Interviewer: The target is a thermonuclease family protein from an Omnitrophica bacterium: MTQTQRNTTLTLLLLTAAIVGALVERTPSPSSQIPTDQALSGTVLTVADGDTMTLRVDGQKVKVRLQGIDCPERQQAYGQEAGDFIREQVQGEQVEVRKLGVDQYDRVLGEVFLNGENLNKELLREGLAWWYEKHARDRTDYRDLQDEAKREGRGLWSDPDAIPPWEFRWKERE

The starting antibody Fv, each chain numbered sequentially, is: VH: QVQLVQSGAEVKKPGASVKVSCKASGYTFTFSFVNWVRQAPGQGLEWMGEIDPASALTYYDEKFQGRVTMTRDTSISTAYMELSRLRSDDTAVYYCAREDGESLGGYDYWGQGTTVTVSS VL: DIQMTQSPSFLSASVGDRVTITCRASQSIDNNLAWYQQKPEKAPKRLIYKASNLASGVPSRFSGSGSGTEFTLTISSLQPEDFATYYCQQHQKIPITFGQGTKLEIK

Designer: Every structure and binding outcome here is predicted rather than measured.

Interviewer: What does proline in place of heavy-chain Gly101 do?

Designer: The glycine's backbone hydrogen-bonds to target Lys63. Predicted binding is essentially unchanged, so the starting design remains the parent. Proline keeps that bond, which needs no particular side chain, although heavy-chain Ser55 loses contact with target Gln91.

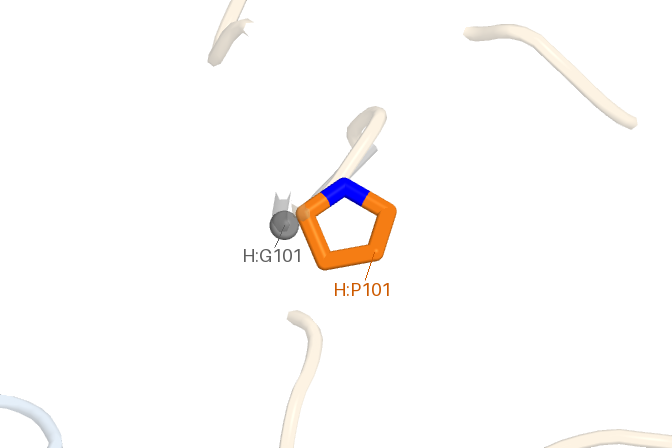
Proline in place of heavy-chain Gly101, with old in gray and new in orange; target residues, blue in close-ups, are too distant to appear. Dashes in these pictures mark polar contacts in a single prediction; the description keeps to bonds found in a majority of the models.

Interviewer: And histidine in place of heavy-chain Ser55, with leucine in place of light-chain Lys93?

Designer: The serine touches target Gln91, and the lysine target Gly59 and Gln60. This candidate is a far poorer predicted binder. No reliable pose emerges, so contacts cannot explain why.

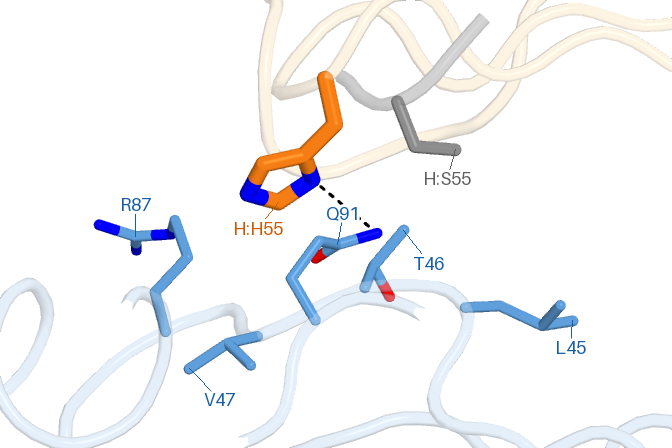
Histidine in place of heavy-chain Ser55, with target Leu45, Arg87 and Gln91.

Interviewer: What about aspartate in place of heavy-chain Phe31 and glutamine in place of heavy-chain Ala54?

Designer: The phenylalanine rests against target Arg74, while the alanine has no consistent partner. The candidate is predicted to bind much more tightly and becomes the parent. Aspartate forms a salt bridge with Arg74. Glutamine reaches target Thr46 and Arg87, and hydrogen-bonds to target Gln91 and the Val47 backbone. Charge pairing, longer polar reach or both could be responsible.

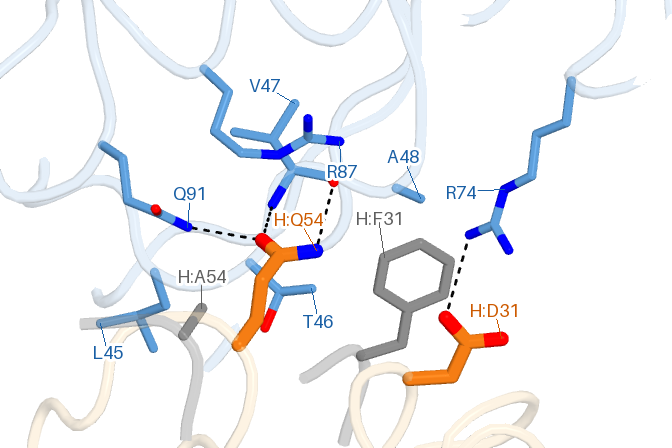
Aspartate and glutamine in place of heavy-chain Phe31 and Ala54, with target Val47, Arg74, Arg87 and Gln91.

Interviewer: Threonine in place of heavy-chain Ser55, plus leucine in place of light-chain Ile94?

Designer: The serine meets target Gln91; the isoleucine touches target Arg56 and Gly59, sharing a backbone hydrogen bond with the latter. Predicted binding is much weaker. Threonine still meets Gln91, but leucine keeps only Arg56, so losing Gly59 may be the cost.

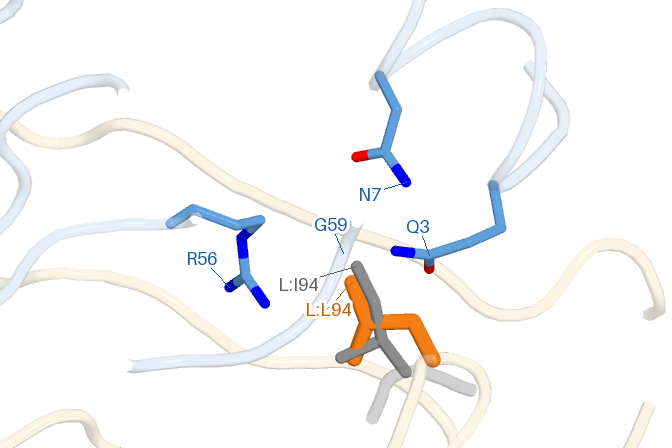
Leucine in place of light-chain Ile94, with target Arg56 and Gly59 and the parent overlaid on the new pose.

Interviewer: How does leucine in place of heavy-chain Glu99 fare?

Designer: The glutamate lies against target Lys61 in a salt bridge. The mutation makes a much poorer predicted binder. Its pose is uncertain, but leucine cannot balance the lysine's charge, a plausible cause.

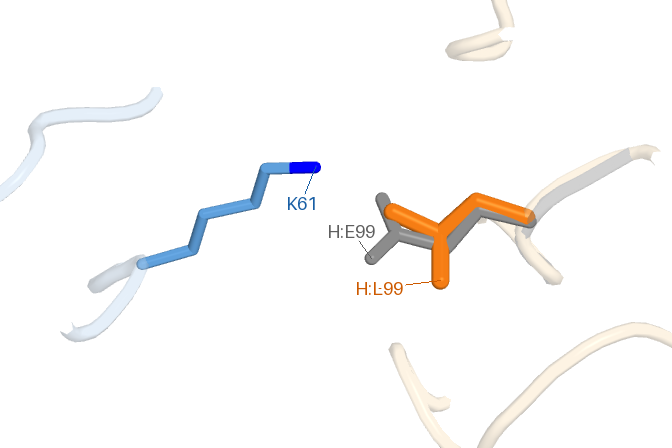
Leucine in place of heavy-chain Glu99, overlaid on the parent's pose, with target Lys61.

Interviewer: And proline in place of light-chain Gln92?

Designer: The glutamine leans on target Gln60. This candidate is predicted to bind far more weakly. Proline touches target Gln60 and Lys61, but light-chain Lys93 loses target Gly59. The rigid ring may distort this loop.

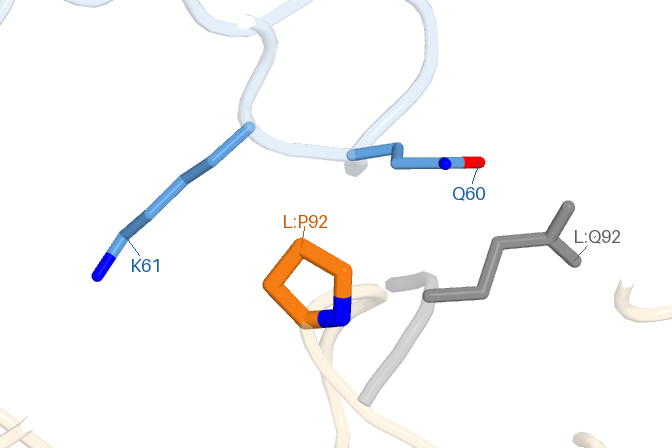
Proline in place of light-chain Gln92, with target Gln60 and Lys61 and the parent overlaid on the new pose.

Interviewer: What about glutamate in place of heavy-chain Phe33, with asparagine in place of light-chain Ile94?

Designer: The phenylalanine covers target Leu45 and Lys61, the isoleucine target Arg56 and Gly59. The result is a far poorer predicted binder. Glutamate salt-bridges to Lys61 but leaves Leu45, which heavy-chain Asp52 and Ser55 now contact. Asparagine retains only the backbone bond to Gly59. The new contacts apparently cannot replace the lost nonpolar packing.

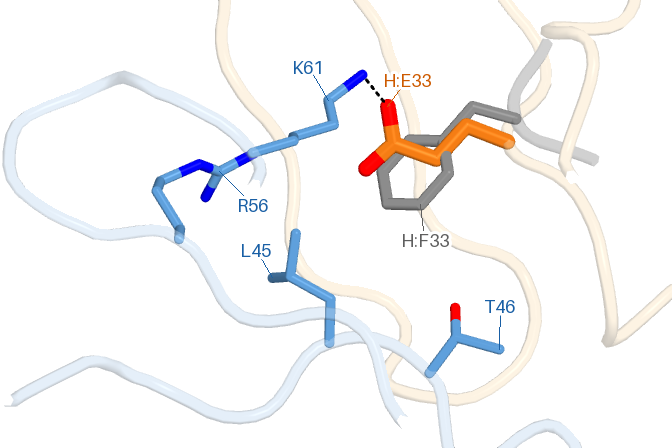
Glutamate in place of heavy-chain Phe33, with target Leu45 and Lys61.

Interviewer: Glycine in place of light-chain Lys93?

Designer: In this parent, the lysine holds target Asp58 through a salt bridge and a hydrogen bond, and touches target Gly59 and Gln60. Predicted binding is weaker. Glycine only grazes Gly59, and light-chain Ile94 loses its hold there, backbone bond included. Lost charge or added flexibility could explain it.

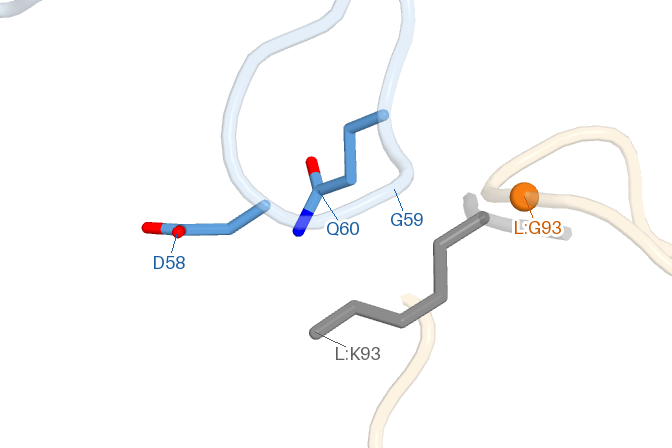
Glycine in place of light-chain Lys93, with target Asp58, Gly59 and Gln60.

Interviewer: Valine in place of heavy-chain Gly101?

Designer: The glycine has its backbone bond to target Lys63. This candidate is a better predicted binder and becomes the parent. Valine trades that bond for contact with target Thr46. Heavy-chain Tyr59 gains target Leu45 and Arg56, while heavy-chain Glu99 loses its packing against target Lys61. The added packing, which proline does not supply, probably helps.

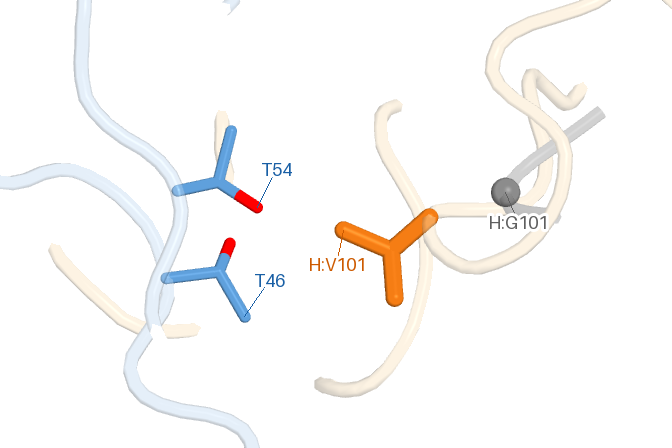
Valine in place of heavy-chain Gly101, with target Thr46 and Thr54.

Interviewer: How about glutamate in place of heavy-chain Gln54 and asparagine in place of heavy-chain Leu57?

Designer: The glutamine engages target Thr46, Val47, Arg87 and Gln91; the leucine brushes target Thr43 through Leu45 and Gly92. The candidate is predicted to bind much more weakly. Glutamate makes only a salt bridge with Arg87, asparagine has no lasting contact, and other heavy-chain contacts with Thr46 and Gln91 disappear. A charge pair seems a poor substitute for that network.

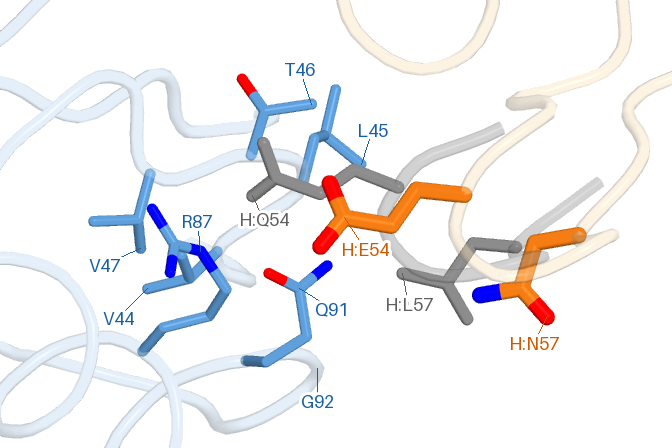
Glutamate and asparagine in place of heavy-chain Gln54 and Leu57, with target Leu45, Thr46, Arg87 and Gln91.

Interviewer: Isoleucine in place of heavy-chain Leu104, with serine in place of light-chain Lys93?

Designer: The leucine spans target Lys61 and Lys63; the light-chain lysine contacts target Asp58, Gly59 and Gln60. Together the mutations give a much poorer predicted binder. Isoleucine scarcely reaches Lys61, serine keeps only Gly59, and light-chain Gln92 loses Gln60. Losses on either chain could account for it.

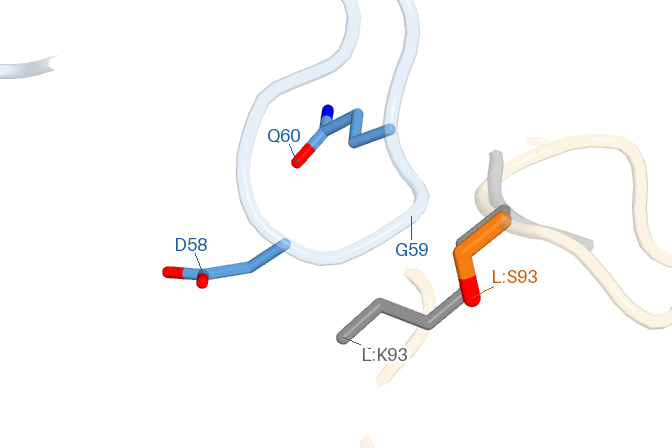
Serine in place of light-chain Lys93, with target Asp58, Gly59 and Gln60.

Interviewer: And valine in place of heavy-chain Asp52, with phenylalanine in place of light-chain Gln92?

Designer: The aspartate touches target Leu45 and hydrogen-bonds to target Thr46; the glutamine meets target Gln60. Predicted to bind more tightly, this candidate becomes the parent. Valine keeps Leu45 and phenylalanine keeps Gln60. Heavy-chain Gln54 and Ser55 add hydrogen bonds, and heavy-chain Phe33 gains Thr46 as heavy-chain Val101 loses it. A nonpolar neighbor may suit Leu45, though neither mutation is tested alone.

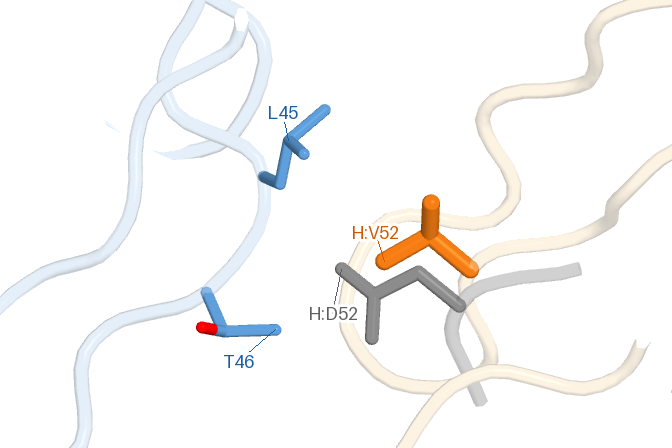
Valine in place of heavy-chain Asp52, with target Leu45 and Thr46.

Interviewer: Threonine in place of heavy-chain Phe33, plus methionine in place of light-chain Phe92?

Designer: The heavy-chain ring covers target Leu45, Thr46 and Lys61, the light-chain ring target Gln60. Predicted binding is weaker. Methionine retains Gln60, but threonine only hydrogen-bonds to Lys61. The pose shifts and other Leu45 contacts vanish, suggesting that the heavy-chain ring helps seat the antibody.

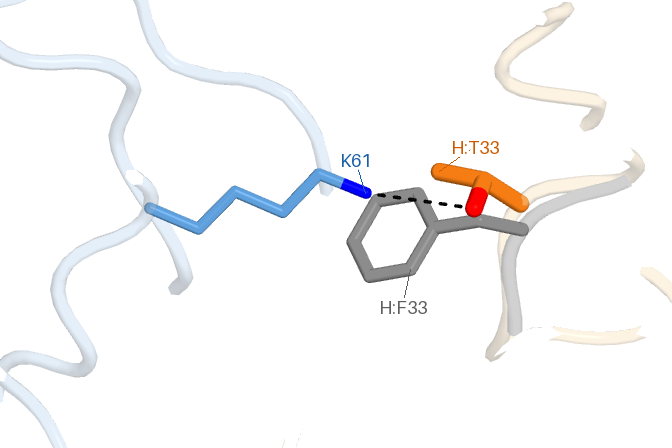
Threonine in place of heavy-chain Phe33, with target Lys61 and the parent overlaid on the new pose.

Interviewer: What about histidine in place of heavy-chain Leu57 and tyrosine in place of heavy-chain Leu104?

Designer: The first leucine sits against target Leu45 and Gly92, the second against target Lys61 and Lys63. This is a poorer predicted binder. Tyrosine keeps both lysines and hydrogen-bonds to target Thr54, but histidine keeps only Gly92, and heavy-chain Val52 and Ser55 also lose Leu45. Those losses may outweigh the gain.

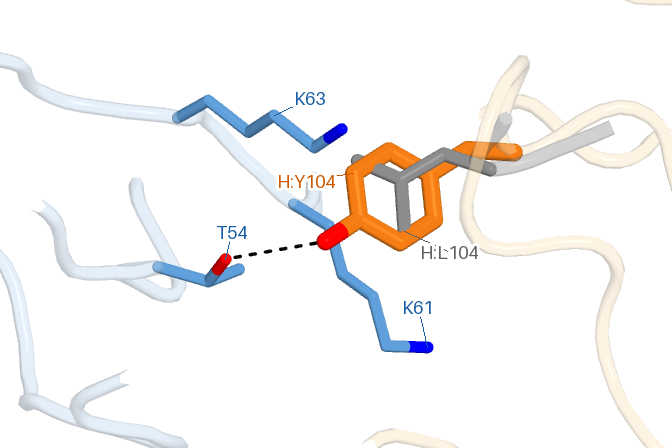
Tyrosine in place of heavy-chain Leu104, with target Thr54, Lys61 and Lys63.

Interviewer: Which candidate ranks highest?

Designer: The one carrying heavy-chain Asp31, Val52, Gln54 and Val101 with light-chain Phe92, a far better predicted binder than the start: VH: QVQLVQSGAEVKKPGASVKVSCKASGYTFTDSFVNWVRQAPGQGLEWMGEIVPQSALTYYDEKFQGRVTMTRDTSISTAYMELSRLRSDDTAVYYCAREDVESLGGYDYWGQGTTVTVSS VL: DIQMTQSPSFLSASVGDRVTITCRASQSIDNNLAWYQQKPEKAPKRLIYKASNLASGVPSRFSGSGSGTEFTLTISSLQPEDFATYYCQQHFKIPITFGQGTKLEIK

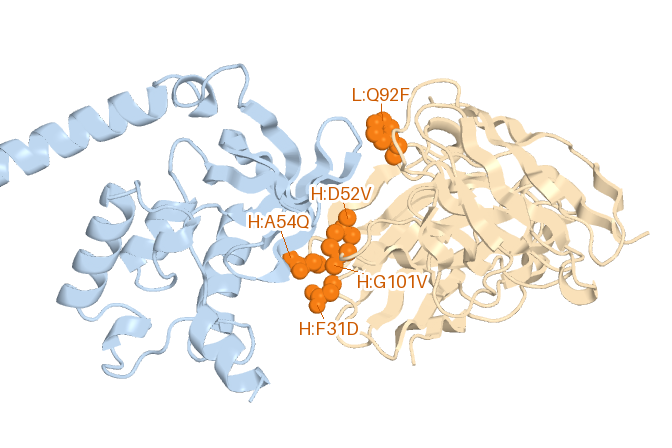
The final complex, with the target pale blue, the binder pale orange and side chains differing from the start as orange spheres.

Interviewer: What does this target want from a binder?

Designer: The predictions favor acidic partners for its positive charges: heavy-chain Asp31 for target Arg74, heavy-chain Glu50 for target Arg56 and Lys61, and heavy-chain Glu99 for that same lysine. They favor nonpolar cover over target Leu45 from heavy-chain Phe33, Val52, Leu57 and Tyr59, with heavy-chain Gln54 hydrogen-bonding alongside. Heavy-chain Leu104 suits the stems of target Lys61 and Lys63, and valine is preferred at heavy-chain 101. Light-chain Phe92, Lys93 and Ile94 hold target Gly59 and Gln60 through packing and a backbone bond.

They disfavor leucine at heavy-chain 99, proline at light-chain 92 and glycine at light-chain 93. Less certainly, since those mutations come in pairs, they disfavor trading broad packing or a hydrogen-bond network for an isolated polar contact.